The site on this target, a copper-sensing transcriptional repressor of the CsoR family, poses a mixed chemical problem. It is largely helical, and it sets arginines and a lysine beside small alanines and serines and a few larger aliphatic side chains. A binder has to cover the nonpolar surface while keeping the polar groups paired or in water.

The target sequence: MSCYLKGKDKILIRLKRMEGQVRGIQRMVQQGKYCIDILTQLSSVMAASQKLGLIVLENHIQGCVRDTVSHKRDNASVEELVKVIQEFVKS

The starting binder, a nanobody of 118 residues: QVQLQESGGGLVQAGGSLRLSCAASAASDDIVLTGWYRQAPGKERAAAAAANLFGGTIAADSVKGRFTISRDNAKNTVYLQMNSLKPEDTAVYYCAALDDGEYGETYWGQGTQVTVSS

Here is the predicted structure of the unmutated complex.
């Protein structure tokens, strides 16, 4: 079971917005906009993606921490969570 | 809604320096990039330098090495240090903040005039 699903609607809204941003960049390329303006929009999408990743991770942490406290789950769930955080920070 | 306040523009001789500031009215969790755009007379507004939420910076080739963007996250303020100014840097400079929220908006400051005399 994926703990992040509590925030599913917020995640989907932000993904839909990122899709719109990418479509906007496509139009900018078609219109021949300045390279720096395109790169600026791409940098914005990269930051939005990282922020969404942190939101997904936060929701997962909150769900998994609550489950561990309530059900006395073993340390494997905590170890997996630490690994997910470490991999996300490295990317 | 975020309001941006710019300061630091003015008249300067070629070779001189100016530092622009852009303060956001309130913290906003949705701003993912803040930057400076400029519009010279008769030209389109174009990005000069920008910094994203996670520290990535971008600068136009025409200003690289001369303009440095920096951030004070505690004050929600972005700075543009402009060194070795040239007459072609003369423009209205606008602070901009790009939003990744539900409606994805760009917020603009009022613009500040930078005039570089030869």
């Amino acid at each position: 079971m994926s703990c992040y699903l509590k925030g599913k609607d917020k995640i989907l809204i932000r993904l839909k917005r990122m899709e719109g941003q990418v479509r906007g960049i496509q139009r900018m390329v078609q219109q021949g906009k300045y390279c720096i303006d395109i790169l600026t929009q791409l940098s914005s999408v990269m930051a939005a993606s990282q922020k969404l990743g942190l939101i997904v991770l936060e929701n997962h942490i909150q769900g998994c921490v609550r489950d561990t406290v309530s059900h006395k789950r073993d340390n494997a769930s905590v170890e997996e969570l630490v690994k997910v955080i470490q991999e996300f920070v490295k990317s | 809604q975020v309001q941006l306040q710019e300061s630091g523009g003015g008249l300067v001789q070629a070779g001189g320096s100016l530092r622009l500031s852009c303060a956001a009215s309130a913290a906003s969790d949705d701003i993912v990039l803040t930057g400076w755009y400029r519009q010279a007379p008769g030209k389109e507004r174009a990005a000069a330098a920008a910094a994203n939420l996670f520290g990535g910076t971008i600068a136009a080739d025409s200003v690289k090495g001369r303009f440095t963007i920096s951030r004070d996250n505690a004050k929600n303020t972005v700075y543009l240090q402009m060194n070795s100014l040239k007459p072609e840097d003369t423009a209205v400079y606008y602070c901009a903040a790009l939003d990744d929220g539900e409606y994805g908006e760009t917020y603009w400051g009022q613009g500040t005039q930078v005039t570089v005399s030869s």

Numbering runs sequentially along each chain, with no antibody scheme. All structures and binding effects described here are computed, not measured in a laboratory.

At the start, the nanobody's Asp30 in CDR1 and Asp100 in CDR3 form salt bridges with target Arg14 and Lys51. CDR2 runs along the target from Ile36 to Leu54, and the framework meets target Tyr34, Ile36 and Asp37. Each round mutates the current lead, initially this design.

The first round puts arginine in place of Ile58 in CDR2, which rests against target Ile36 and Leu39, and histidine in place of Leu98 in CDR3, which grazes target Gln41 and Ser44. Once both are in the sequence, predicted affinity is far lower. No reliable binding arrangement emerges. A charge facing aliphatic side chains is a plausible cause, though this round cannot separate the mutations.

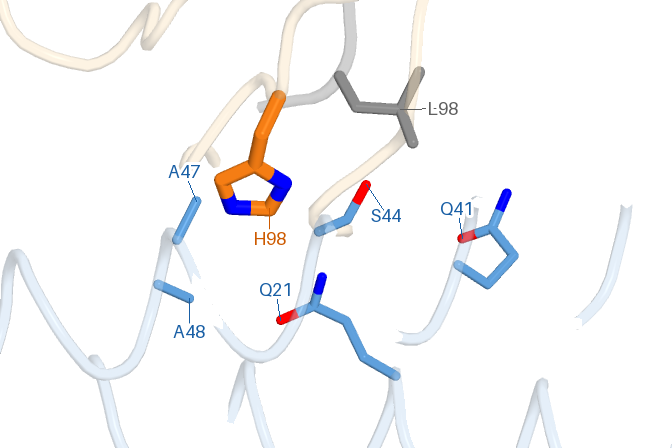
Histidine in place of Leu98 near target Gln41 and Ser44, with the old side chain gray, the new one orange and target residues blue. Dashes in these pictures mark polar contacts in a single prediction; the text counts only contacts that most of the models share.

The next round tries isoleucine in place of Leu53, which lightly touches target Ala47 and Lys51, and valine in place of Ile58, the CDR2 partner of target Ile36 and Leu39. When these are applied, modelled contact with the target should strengthen greatly, and the variant becomes the current lead. Val58 keeps those partners and adds target Thr40, while Ile53 only brushes target Ala47. In CDR3, Asp100 now leans on target Lys51 and Glu102 on target Ile13. The nanobody may be settling more snugly, but neither mutation can be credited alone.

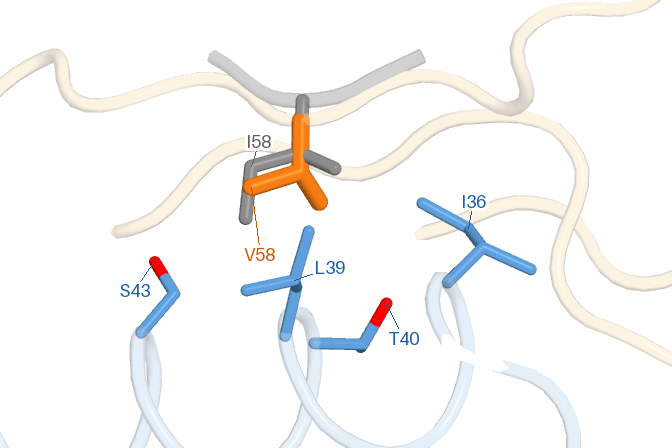
Valine in place of Ile58, beside target Ile36, Leu39, Thr40 and Ser43.

In CDR3, tryptophan goes in place of Tyr103, which just reaches target Arg17. The predicted effect is that binding gets weaker. The larger ring still only grazes Arg17. The nanobody's Asp100 gains a backbone hydrogen bond to that arginine but leaves target Ala48, and Glu102 leaves target Ile13, suggesting a loop displaced for little return.

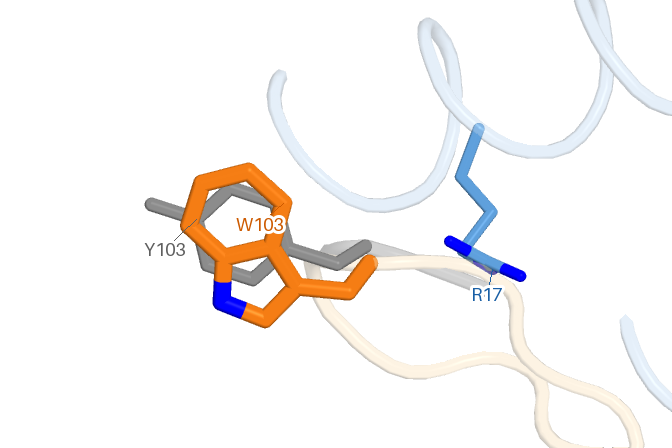
Tryptophan in place of Tyr103, next to target Arg17.

Glutamine in place of Asp30 alters the CDR1 residue that bridges to target Arg14 and Lys51. Given this mutation, the variant is expected to fall short of the current lead. Gln30 makes only glancing contact with target Arg17 and Lys51. An amide can hydrogen bond but has no charge to offer this basic patch, which probably explains the loss.

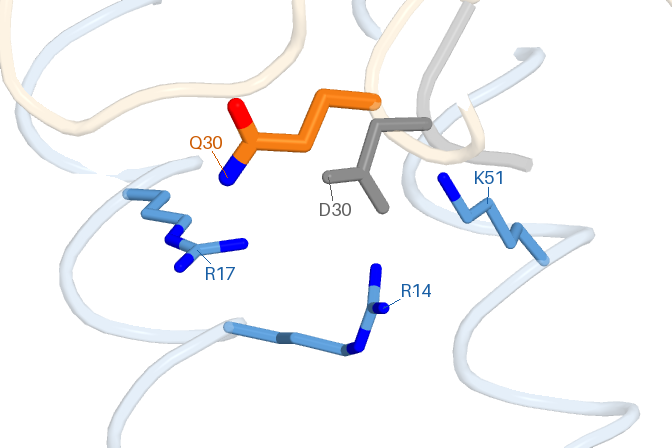
Glutamine in place of Asp30, with target Arg14, Arg17 and Lys51.

The following round combines aspartate in place of Val32, a CDR1 residue lying against target Ser44 and Ala47, with isoleucine in place of Val58, which covers target Ile36, Leu39 and Thr40. This pair is expected to lower affinity sharply, and the complex cannot be modelled with confidence. Ile58 was compatible with the starting complex, so suspicion falls on Asp32, whose charge would be costly to bury against small neutral residues.

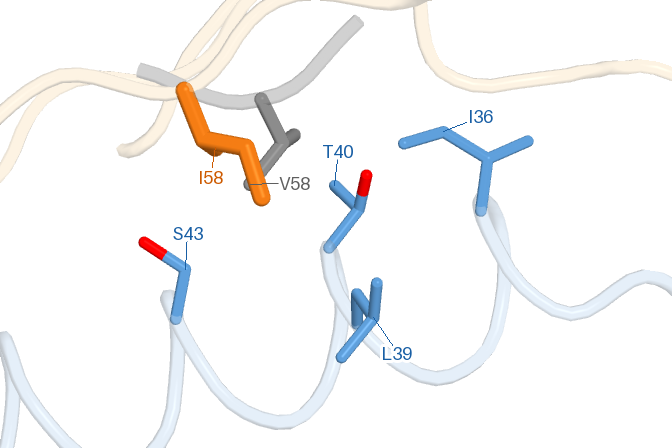
Isoleucine in place of Val58, near target Ile36, Leu39, Thr40 and Ser43.

Leucine in place of Tyr103 revisits the CDR3 position that skims target Arg17. This variant is predicted to be a weaker binder than the current lead. Leu103 has no lasting target contact, while the nanobody's Asp100 no longer leans on target Lys51 and Glu102 loses target Ile13. Since both larger and smaller replacements disturb their neighbors, tyrosine may help shape the loop.

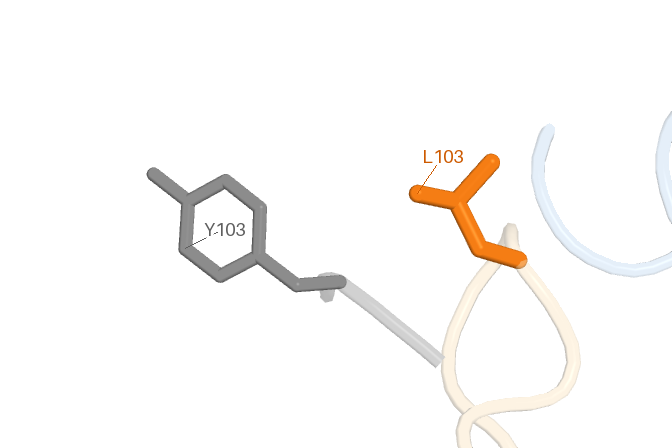
Leucine in place of Tyr103, with the old binder overlaid on the new pose and no target residue near enough to draw.

Next comes tryptophan in place of Val58, over target Ile36, Leu39 and Thr40, together with tryptophan in place of Gly104, whose CDR3 backbone hydrogen bonds to target Arg17. With both in the sequence, modelled affinity is much lower. Trp104 bonds to the Arg17 backbone and spreads across target Arg17, Met18, Gln21, Ser44, Val45 and Ala48. However, Trp58 misses target Leu39, the nanobody's Asp30 loses its salt bridges, and its framework leaves target Tyr34. The added bulk may lever the binder out of position, at a cost that new contacts do not repay.

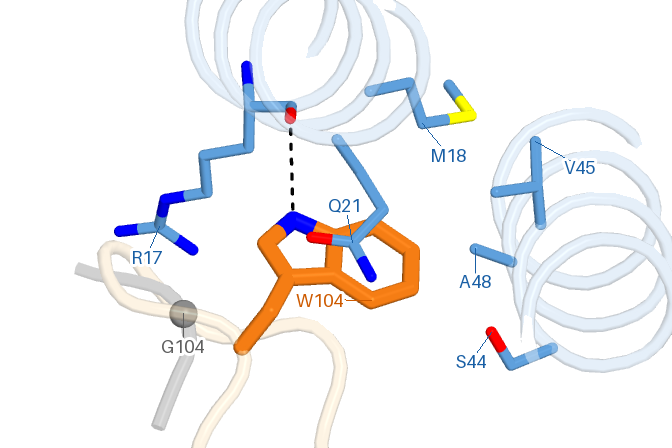
Tryptophan in place of Gly104, among target Arg17, Met18, Gln21, Ser44, Val45 and Ala48.

Serine in place of Asp100 changes a CDR3 residue that bridges to target Arg14 and Lys51 and lies against Ala48. When it is applied, computed binding should weaken. Ser100 scarcely reaches Arg14 and Ala48, and the nanobody's Asp30 also loses its bridge to Lys51. The two aspartates appear to work as a network in this lead.

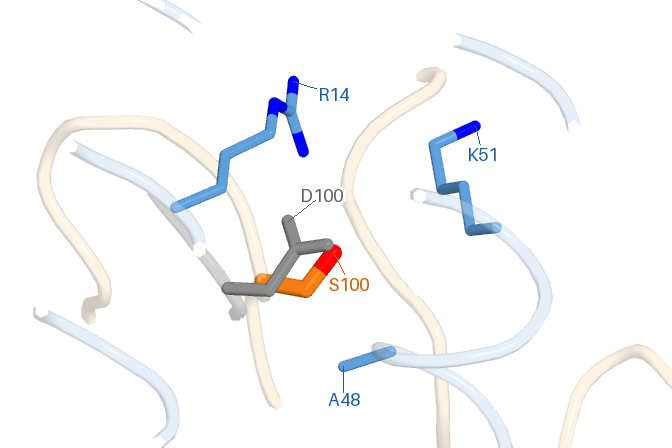
Serine in place of Asp100, with target Arg14, Ala48 and Lys51.

In CDR1, asparagine goes in place of Val32, which contacts target Ser44 and Ala47, and isoleucine in place of Leu33, which contacts target Thr40, Ser43 and Ser44. The predicted effect is stronger binding, and both pass into the current lead. Asn32 sits against target Ala48 and hydrogen bonds to Lys51, while Ile33 holds Thr40 and Ser44. The nanobody's Asp29 takes over the bridges to target Arg14 and Lys51 from Asp30, which moves against target Arg17, and the framework contact with target Tyr34 goes. The new hydrogen bond may help, but the gain belongs to the pair.

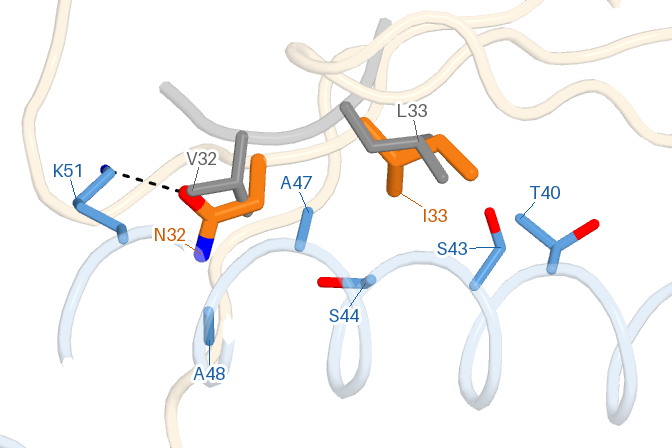
Asparagine in place of Val32 and isoleucine in place of Leu33, facing target Thr40, Ser44, Ala48 and Lys51.

Histidine in place of Leu98 now appears alone, where the leucine grazes target Thr40 and Gln41. Given this mutation, the variant is expected to roughly equal the current lead, which stays as it is. His98 makes the same faint contacts, so the position seems peripheral. That points toward Arg58 as the trouble in the first round, although the background differs.

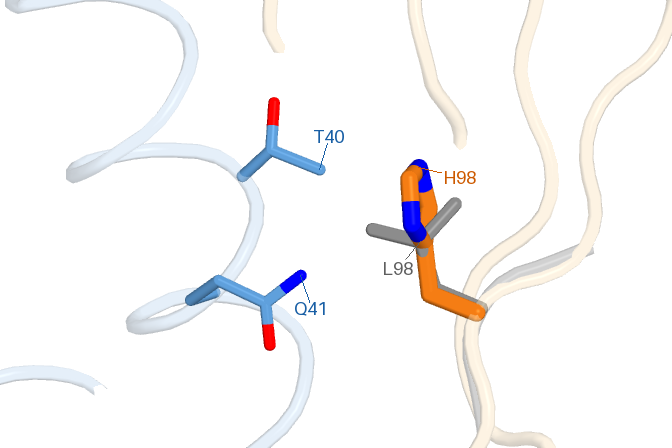
Histidine in place of Leu98, beside target Thr40 and Gln41.

Phenylalanine in place of Ile33 brings a ring to the CDR1 position resting on target Thr40 and Ser44. It is expected to lower affinity greatly. No dependable complex results. Leucine and isoleucine both fit here, so the space against the helix is probably too tight for a rigid aromatic group.

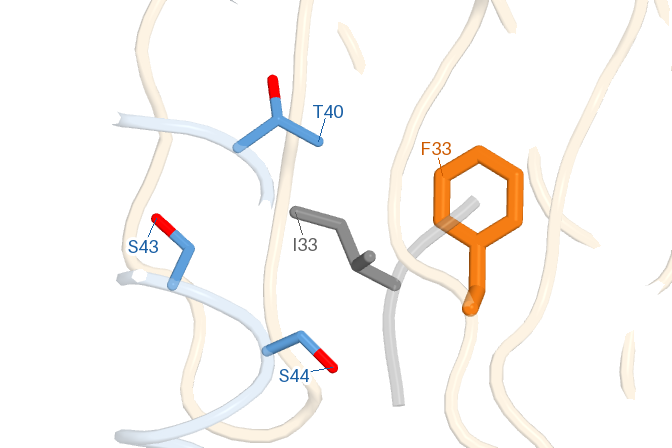
Phenylalanine in place of Ile33, with target Thr40, Ser43 and Ser44.

Another round pairs proline in place of Asn32, the partner of target Ala48 and Lys51, with isoleucine in place of Gly56, a CDR2 residue just touching target Ser43. This variant is predicted to be a far weaker binder than the current lead, and its placement is uncertain. Proline cannot make the side-chain hydrogen bond, and isoleucine may crowd a turn suited to glycine. Either could be responsible.

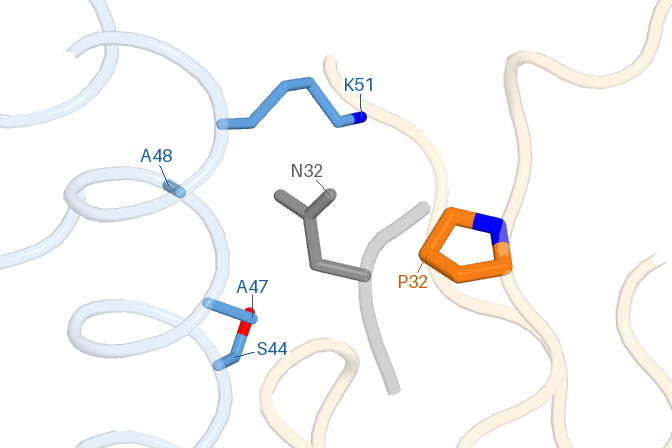
Proline in place of Asn32, overlaid on the earlier design's pose near target Ser44, Ala47, Ala48 and Lys51.

Aspartate then goes in place of Asn32, again by target Ala48 and Lys51, and glutamate in place of Tyr103, which by now lies against target Arg27. Once these are in the sequence, predicted affinity is far lower, with no credible docking. Nearby positive charge evidently does not guarantee that an acid will suit. Both variants carrying Asp32 fare badly, but neither isolates it, and other replacements of Tyr103 have also cost predicted affinity.

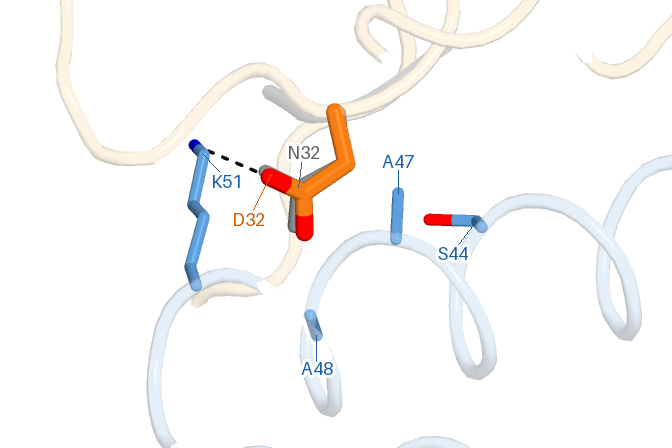
Aspartate in place of Asn32, near target Ser44, Ala47, Ala48 and Lys51.

In CDR2, leucine in place of Asn52 accompanies histidine in place of Gly56. The asparagine hydrogen bonds to the side chain and backbone of target Ser43 and touches target Ala47, while the glycine skims Ser43. When both are applied, predicted contact with the target should weaken drastically. The modelled complex is unreliable. Leucine cannot supply those hydrogen bonds and histidine may lack room, but their shares are unknown.

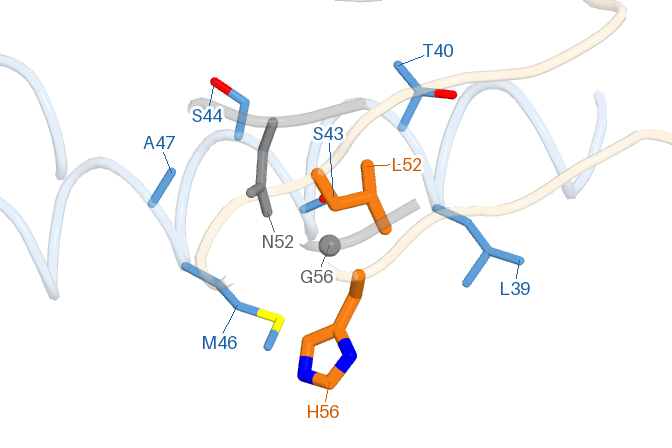
Leucine in place of Asn52 and histidine in place of Gly56, overlaid on the earlier design's pose around target Thr40, Ser43 and Ala47.

Glutamate in place of Asp99 lengthens a CDR3 side chain that forms a salt bridge with target Arg17. The expected effect is that binding gets stronger, and this becomes the current lead. Yet Glu99 has no persistent target contact, and the nanobody's Asp30 also leaves Arg17. The contacts do not explain the gain.

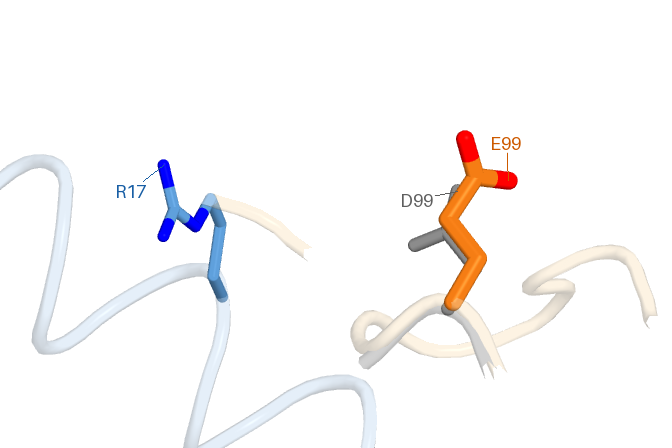
Glutamate in place of Asp99, with target Arg17.

The next round shortens two CDR3 residues, with valine in place of Leu98 and aspartate in place of Glu102. The leucine brushes target Thr40 and Gln41, while the glutamate now lies over target Gly20 and bridges to Arg23 and Arg27. Given these mutations, the variant is expected to fall far short of the current lead. Val98 grazes only Gln41, and Asp102 keeps only Gly20. New contacts from the nanobody's Tyr37 to target Asp37 and its Asp100 to target Arg17 do not compensate. Aspartate probably lacks the reach for the arginines, though valine may contribute.

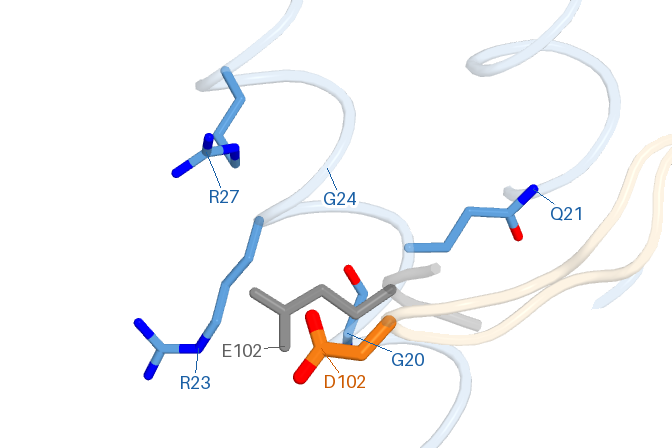
Aspartate in place of Glu102, with target Gly20, Arg23 and Arg27.

Serine in place of Phe54 removes the CDR2 ring that covers target Ala47, Gln50, Lys51 and Leu54. This mutation is expected to lower affinity severely, and no convincing bound arrangement is found. A small hydroxyl side chain presumably leaves that nonpolar surface, including the lysine's hydrocarbon stem, uncovered.

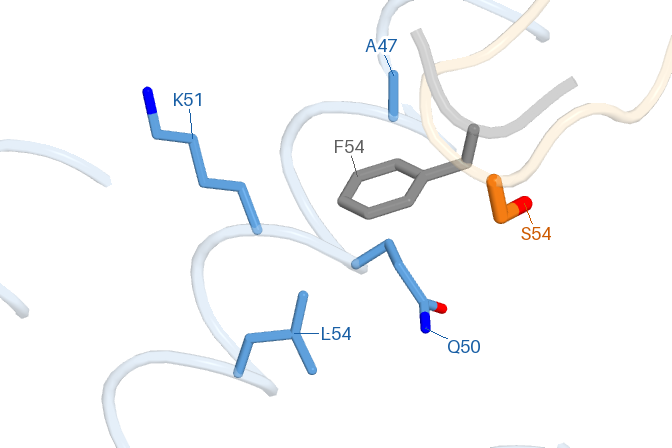
Serine in place of Phe54, facing target Ala47, Gln50, Lys51 and Leu54.

The best design overall carries Asn32, Ile33, Ile53, Val58 and Glu99. It is predicted to bind far better than the start, with a confidently modelled interface.

Its sequence: QVQLQESGGGLVQAGGSLRLSCAASAASDDINITGWYRQAPGKERAAAAAANIFGGTVAADSVKGRFTISRDNAKNTVYLQMNSLKPEDTAVYYCAALEDGEYGETYWGQGTQVTVSS

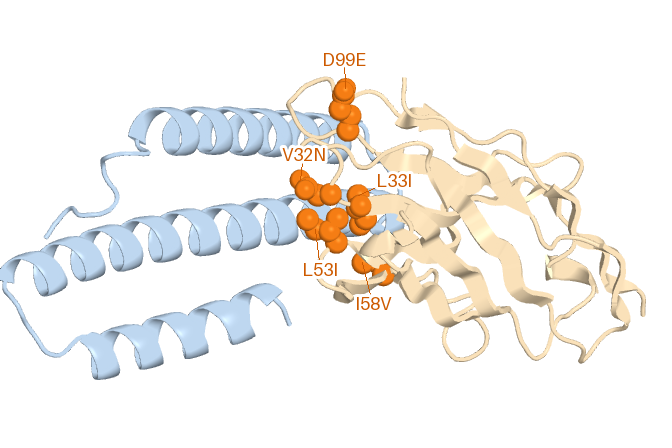
The whole final complex, with the target pale blue, the binder pale orange and side chains that differ from the start as orange spheres.

For this target, the predictions favor well-placed acids around a closely fitted, uncharged center. The nanobody's Asp29 serves target Arg14, Arg17 and Lys51, Asp100 pairs with Arg17, and Glu102 has the length to reach target Arg23 and Arg27, with Tyr103 alongside. At the center, they favor an aromatic ring at binder position 54 and compact aliphatic residues at 33 and 58, over target Ser44, Thr40 and Leu39. Neutral amides at 32 and 52 supply hydrogen bonds to target Lys51 and Ser43. Glutamate is preferred at 99 for reasons that remain unclear, while 98 tolerates histidine.

The predictions disfavor phenylalanine at binder position 33, serine at 54 and replacing Tyr103, and neutralizing Asp30 or Asp100 was costly where tested. On the weaker evidence of paired mutations, they also argue against aspartate or proline at 32, leucine at 52, charge at 58, a shorter acid at 102, and bulk at 56, 58 or 104.